User: A lone tyrosine stands out in the mostly helical binding site of this target, an anti-sigma factor antagonist from Cyanophyceae.

Target: MITYRKGNSVLIQPKGHLDLEGGMTLKHKLTEVICDRHDLCIVDLTEVEFIDSAGLTALIYGLNLALENGCRLTLHNPHPSVKLVFEITQLDQVFEIVESTQLEQDFSAMPELIFTAVPLVSAA

Starting minibinder: NLRRRLRRRRRRIIRGFLKAMIAAIGSAVERAIKNGASSEEIKAVVAAEIEEAEEALYNLIKVIDRIEEEEEEEERRRRRR

Predicted starting complex, target first:
């Protein structure tokens, strides 16, 4: 699971299956990031092929924790099968789901503080 | 009117979530049967899925409550204008 940090924003990239094991890993990462007072937590679902009840539990737990801590939680780029799960559960009315084509690149180009509008690009 | 819309949405979300959890339990049982699970192992799978669903539902209700509270707060601000 890849994690990128930039200022008070974090990008998390789980892979494969958000099942019992993958969901537990994501839950622990979300807890760590959200409790560390980030303003924005982005979960990139591009590489997530499957989600079950354990994965949904992890995401819902993370959203509740984010709301309690003033952190914005967004889900990006769910595969059609995962997107269908959100539609069937009506969780698409609960989560902020975003479609983005250059998420990793856009995150890297984003100012370190969305809050200060200062771009921090490591490549010069 | 806002409260009625919020109650209908809440019911819709919880119903959709419960349908998905029931389907997930069915899928977990089916996989366990295909993998040669004993009756006792199948019971354990169901119990674990129910525990997961209960935790998820508890947190989902808390999230819905907070979202509804924020929407009611916004409506009160609009009515002052």
């Amino acid at each position: 699971m890849i994690t990128y940090r930039k200022g008070n924003s974090v990008l998390i990239q789980p892979k494969g299956h958000l099942d019992l094991e993958g969901g537990m890993t994501l839950k622990h990462k979300l807890t760590e990031v959200i409790c560390d007072r980030h303003d924005l937590c982005i979960v990139d679902l591009t590489e997530v092929e499957f989600i079950d009840s354990a994965g949904l539990t992890a995401l819902i737990y993370g959203l509740n924790l984010a709301l309690e801590n003033g952190c914005r939680l967004t889900l990006h780029n769910p595969h059609p099968s995962v997107k269908l799960v959100f539609e069937i559960t009506q969780l698409d009315q609960v989560f902020e789901i975003v479609e983005s084509t250059q998420l990793e690149q856009d995150f890297s180009a984003m100012p370190e503080l969305i809050f200060t509008a200062v771009p921090l690009v490591s490549a010069a | 009117n806002l409260r009625r819309r919020l109650r209908r949405r809440r019911r819709r979300i919880i119903r959709g979530f419960l349908k998905a959890m029931i389907a997930a339990i069915g899928s977990a049982v089916e996989r366990a049967i295909k993998n040669g699970a004993s009756s006792e192992e199948i019971k354990a799978v169901v119990a674990a899925e129910i525990e997961e669903a209960e935790e998820a539902l508890y947190n989902l209700i808390k999230v819905i409550d907070r979202i509804e509270e924020e929407e009611e707060e916004e409506e009160r601000r609009r009515r002052r204008r």

How do they meet?

Advisor: Two binder helices lie against the site, with Asn59 of the second touching that tyrosine, the target's Tyr61. All complexes here are modeled, so every binding outcome is a prediction rather than a measurement. Each trial alters the best binder so far, called the reference. Replaced residues are always the binder's, and their contact partners the target's.

User: The first trial puts leucine in place of Ile64 and glutamine in place of Glu70. Neither original touches the target steadily. What happens?

Advisor: The pair is predicted to boost binding and becomes the reference. Leu64 grazes target Val94, while Gln70 makes no lasting contact. Leucine's greater helix preference may help, but the two effects cannot be separated.

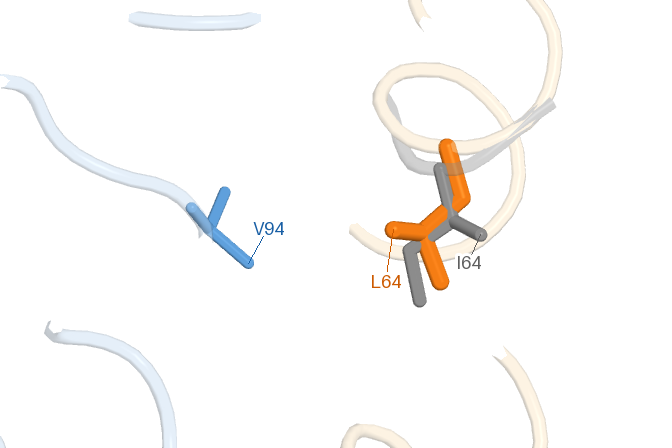
Leucine in place of Ile64 near Val94, with the old side chain gray, the new one orange and target residues blue. Only one of the repeated predictions is pictured each time, with dashes for its possible hydrogen bonds; the text follows the consensus of the predictions, so the two can differ.

User: What about threonine in place of Ile13, which rests on Gln90, Gln93 and Val94, with lysine in place of Leu64, beside Val94?

Advisor: That is a large predicted loss. No reliable arrangement emerges, possibly because both replacements remove nonpolar cover around target Val94.

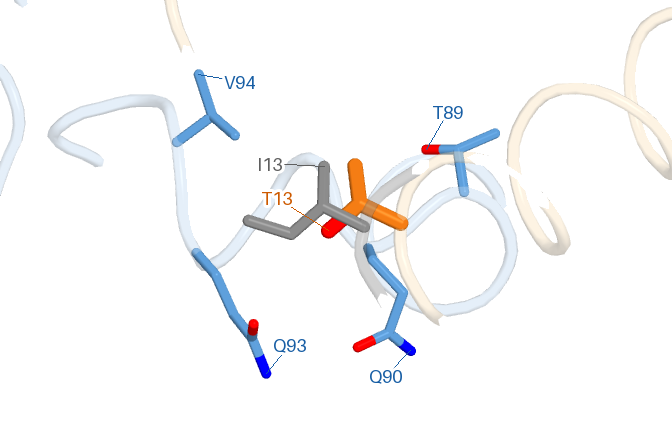
Threonine in place of Ile13, with target Thr89, Gln90, Gln93 and Val94.

User: And lysine in place of Arg66, which lies against Leu67 and forms a salt bridge with Glu68?

Advisor: It is predicted to be neutral, so arginine stays. Lysine keeps both contacts, as its similar charge and long stem would suggest, and adds a hydrogen bond to target Asn64.

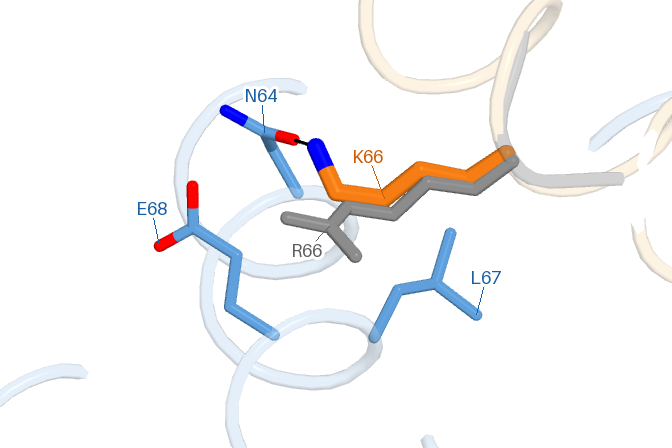
Lysine in place of Arg66, with target Asn64, Leu67 and Glu68.

User: Ala56 sits against target Thr57. How does glutamine in place of Ala56 fare?

Advisor: The predicted effect is strongly negative. The binder finds no dependable position, suggesting that the helices approach too closely here for a long side chain.

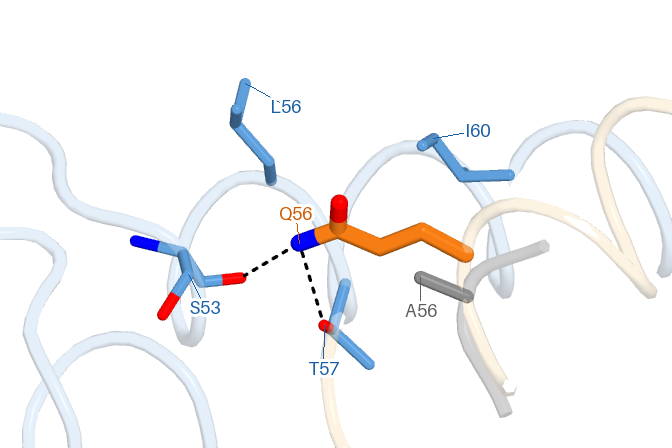
Glutamine in place of Ala56, with target Ser53, Leu56, Thr57 and Ile60.

User: Next comes lysine in place of Arg9, which brushes Gln93, and serine in place of Glu55, which forms a salt bridge with Lys27.

Advisor: Predicted binding hardly moves, and neither is kept. Lys9 still brushes Gln93, while Ser55 loses the bridge and just reaches Thr57. That charge pair may contribute little.

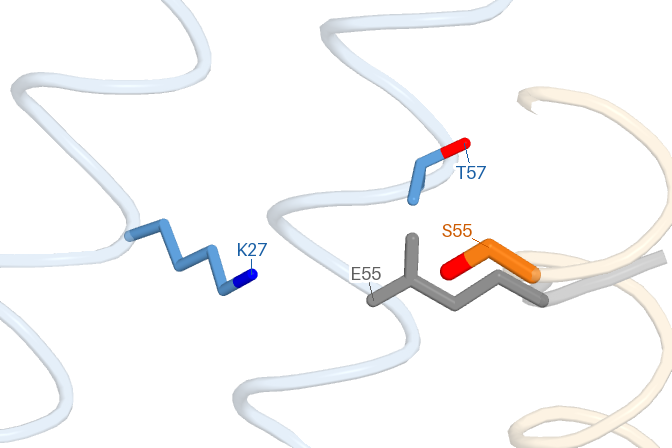
Serine in place of Glu55, with target Lys27 and Thr57.

User: Lys62 lies against Asn64 and pairs with Glu68. What does glutamine in place of Lys62 do?

Advisor: It brings a predicted gain and joins the reference. Gln62 gives up the salt bridge and hydrogen-bonds to target Asn64. Pairing two amides may be worth more here than a charge pair competing with water.

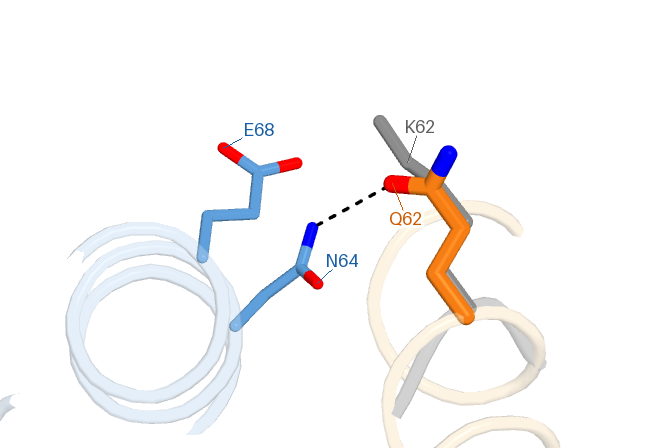
Glutamine in place of Lys62, with target Asn64 and Glu68.

User: Now take leucine in place of Arg9, now resting on Gln93, and asparagine in place of Val63, nestled against Leu63, Asn64 and Leu67.

Advisor: Together they are predicted to diminish binding sharply, leaving no trustworthy complex. A polar amide probably suits the target's two leucines poorly, though the replacement at 9 could contribute.

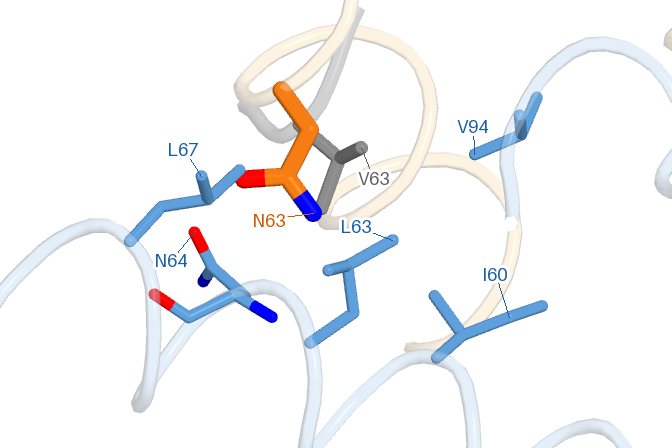
Asparagine in place of Val63, overlaid on the earlier design's pose, with target Ile60, Leu63, Asn64, Leu67 and Val94.

User: How about tyrosine in place of Gly16, which skims Ile88 and Thr89, plus histidine in place of Gln62, the partner of Asn64?

Advisor: The predicted effect is negligible, and the reference stands. Tyr16 settles on Thr89 and Gln90, and binder Arg12 hydrogen-bonds to Gln90, but His62 loses the bond to Asn64. Gains and losses may cancel.

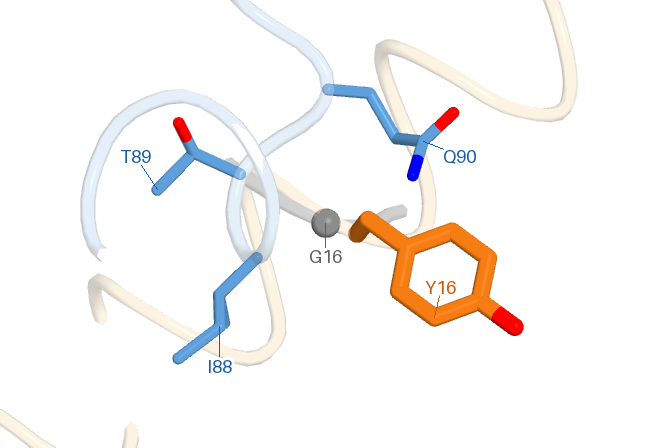
Tyrosine in place of Gly16, with target Ile88, Thr89 and Gln90.

User: Then there is glutamine in place of Ile67, which leans on Val94, and alanine in place of Glu74, which has no regular partner.

Advisor: This pair is predicted to be beneficial and is carried forward. Gln67 hydrogen-bonds to the backbone of target Val94, while Ala74 stays clear. Binder Arg9 also bonds to the Gln93 backbone, and binder Arg12 and Ala20 pick up packing. Satisfying backbone groups may help, though neither replacement is isolated.

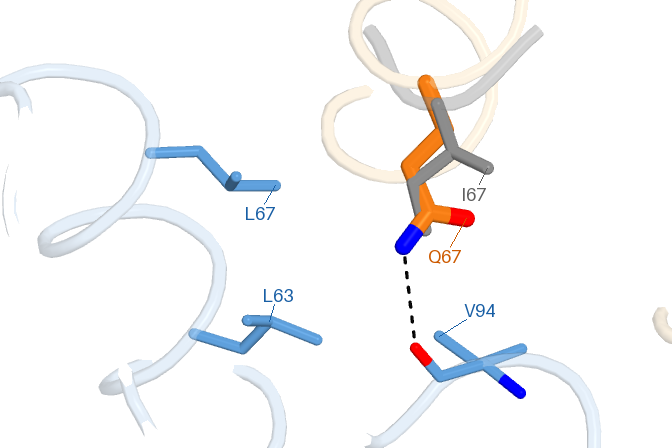
Glutamine in place of Ile67, with target Leu63, Leu67 and Val94.

User: What follows from lysine in place of Ala24, which grazes Ser53, and aspartate in place of Glu52, which touches Ala54 and hydrogen-bonds to Thr57?

Advisor: A large predicted loss follows. Lys24 gains a hydrogen bond to Ser53, but Asp52 scarcely reaches Thr57. Aspartate may be too short, or lysine may crowd this end.

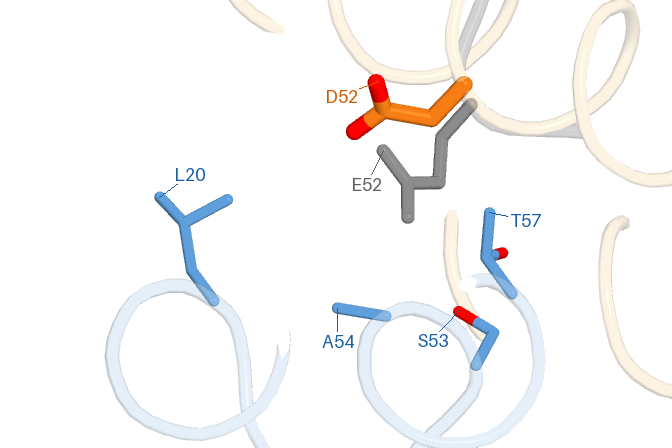
Aspartate in place of Glu52, with target Leu20, Ser53, Ala54 and Thr57.

User: Consider methionine in place of Val63, against Leu63, Asn64 and Leu67, with histidine in place of Arg66, against Leu67 and Glu68.

Advisor: They are predicted to be highly deleterious. No convincing complex forms. Methionine may overfill valine's space, or histidine may lack the reach and charge that suit target Glu68.

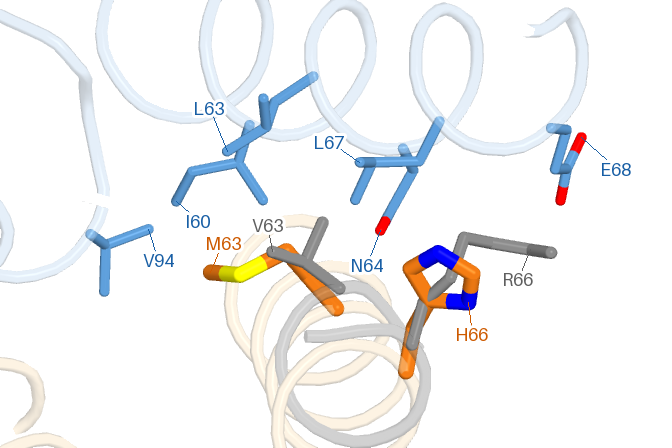
Methionine in place of Val63 and histidine in place of Arg66, with target Ile60, Leu63, Asn64, Leu67, Glu68 and Val94.

User: Arg66 still touches Leu67 and Glu68. What does lysine in place of Arg66 do in the current reference?

Advisor: This time it is predicted to boost binding, and it is adopted. Lys66 keeps both contacts and hydrogen-bonds to target Asn64. It made that bond before too, so contacts alone do not explain the difference. The neighboring binder glutamines at 62 and 67, introduced since, may matter.

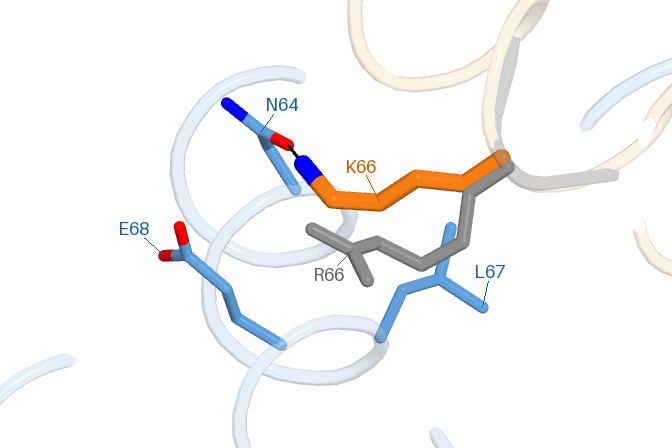
Lysine in place of Arg66, with target Asn64, Leu67 and Glu68.

User: Phe17 covers Ile60 and Leu91, and its backbone hydrogen-bonds to that of Thr89. What of glycine in place of Phe17?

Advisor: The predicted effect is negative. Gly17 retains only a faint touch on Thr89. Removing the ring likely uncovers a hydrophobic patch, and glycine may loosen the helix.

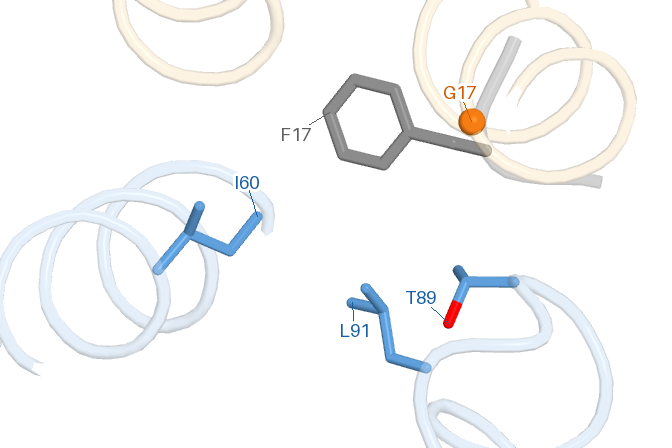
Glycine in place of Phe17, with target Ile60, Thr89 and Leu91.

User: Suppose we have glutamine in place of Leu60, which packed against Leu91 and Val94, and lysine in place of Gln62, bonded to Asn64.

Advisor: Expect a large predicted loss. No credible pose remains. Earlier designs docked with Lys62, so a polar group facing the hydrophobic patch at binder position 60 is the likelier cause.

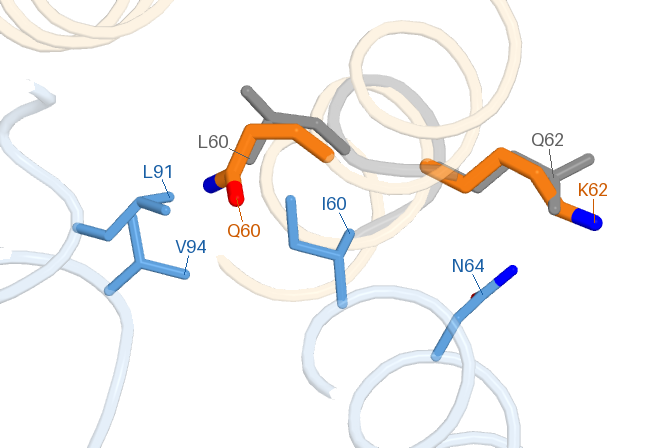
Glutamine in place of Leu60 and lysine in place of Gln62, overlaid on the earlier design's pose, with target Ile60, Asn64, Leu91 and Val94.

User: And tyrosine in place of Glu49, which hydrogen-bonds to target Ser53?

Advisor: It is predicted to be neutral and is not kept. Tyr49 only skims Ser53, and binder Glu52 loses its bond to Thr57. Both hydrogen bonds seem dispensable.

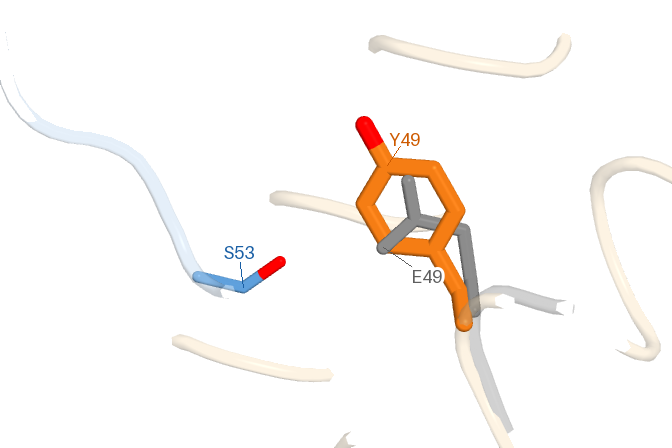
Tyrosine in place of Glu49, with target Ser53.

User: What about serine in place of Glu55 alone, where the glutamate pairs with Lys27 and rests on Thr57?

Advisor: Predicted binding is essentially unchanged, so glutamate remains. Serine keeps just a light touch on Thr57, more direct evidence that the bridge to target Lys27 adds little.

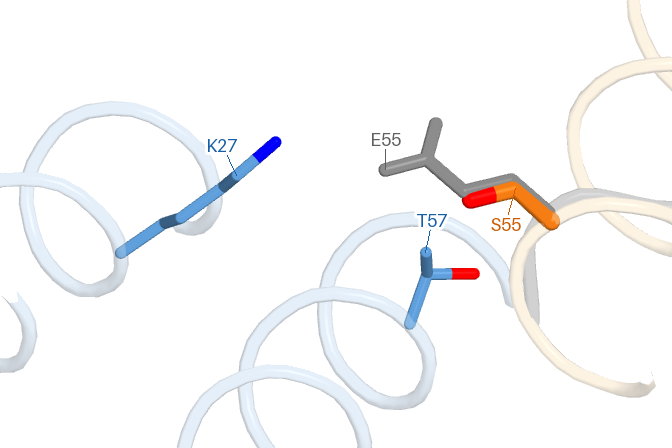
Serine in place of Glu55, with target Lys27 and Thr57.

User: Another trial puts tyrosine in place of Gln62, the hydrogen-bond partner of target Asn64.

Advisor: That is predicted to diminish binding greatly. The ring lies on Asn64 and Glu68, but the hydrogen bonds to Asn64 from binder positions 62 and 66 both vanish. Its bulk probably disrupts this polar cluster.

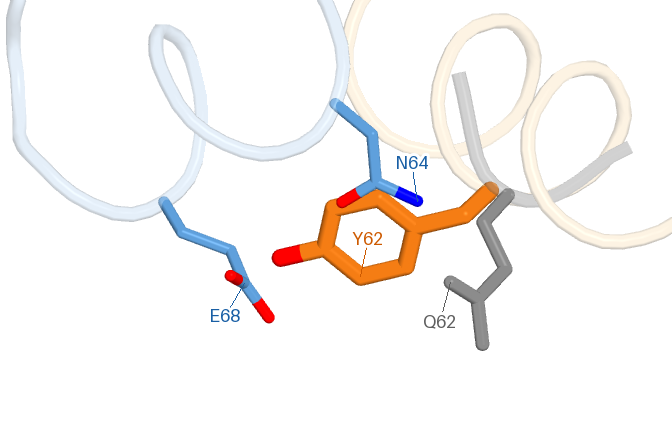
Tyrosine in place of Gln62, with target Asn64 and Glu68.

User: Ala20 rests on Ile88 and Thr89. How does phenylalanine in place of Ala20 do?

Advisor: It yields a predicted gain and enters the reference. The ring spans target Ser53, Leu56, Val85 and Thr89, apparently filling a partly hydrophobic hollow. Binder Glu52 trades its Thr57 bond for bonds to Ser53 and the Ala54 backbone, while binder Glu49 loses its Ser53 bond.

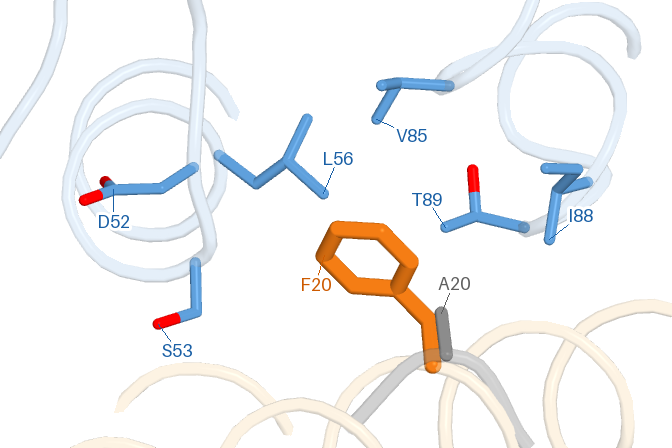
Phenylalanine in place of Ala20, with target Asp52, Ser53, Leu56, Val85, Ile88 and Thr89.

User: And isoleucine in place of Glu49, now barely reaching Ser53, with glycine in place of Ala56, against Thr57?

Advisor: The predicted effect is about nil, and neither is retained. Ile49 has no stable partner, and Gly56 grazes Thr57 and Ile60. On the first helix, Arg12 and Phe20 gain contacts while Ile13 and Phe17 lose some. Position 56 seems to tolerate shrinking better than growing.

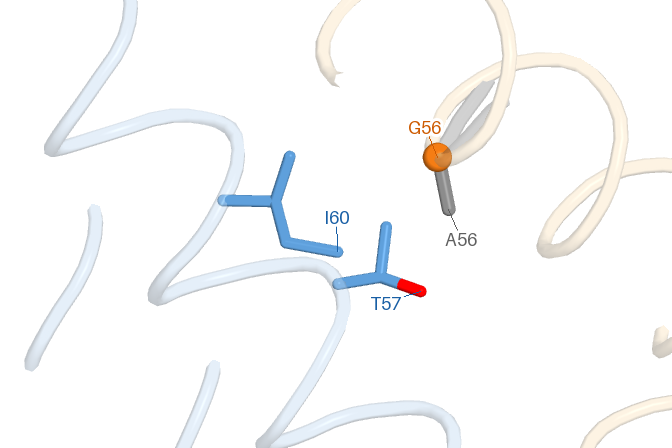
Glycine in place of Ala56, with target Thr57 and Ile60.

User: Which design comes out best?

Advisor: The reference carrying Phe20, Gln62, Leu64, Lys66, Gln67, Gln70 and Ala74. It shows a large predicted gain over the start, with a confidently modeled interface.

Final minibinder: NLRRRLRRRRRRIIRGFLKFMIAAIGSAVERAIKNGASSEEIKAVVAAEIEEAEEALYNLIQVLDKQEEQEEEAERRRRRR

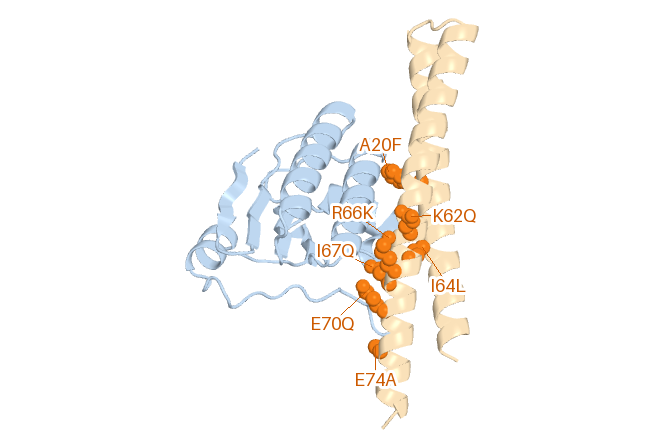
The final complex, with the target pale blue, the binder pale orange and side chains that differ from the start as orange spheres.

User: So what does this target want from a binder?

Advisor: The predictions favor two aromatic anchors on the first helix: Phe17 over target Ile60, and Phe20 beside target Leu56 and Val85. They also favor nonpolar side chains at binder positions 13, 60 and 63, and a full-length glutamate at 52, although those were only changed in pairs.

Around this core, the preference is for slender polar groups: Gln62 and Lys66 joining binder Asn59, which is never varied, at target Asn64, and probably Gln67 reaching the target's Val94 backbone. Binder position 56 is best kept small, while 49 and 55 look permissive. The predictions argue against stripping the ring from 17, adding bulk at 56, placing tyrosine at 62, or turning the hydrophobic core polar.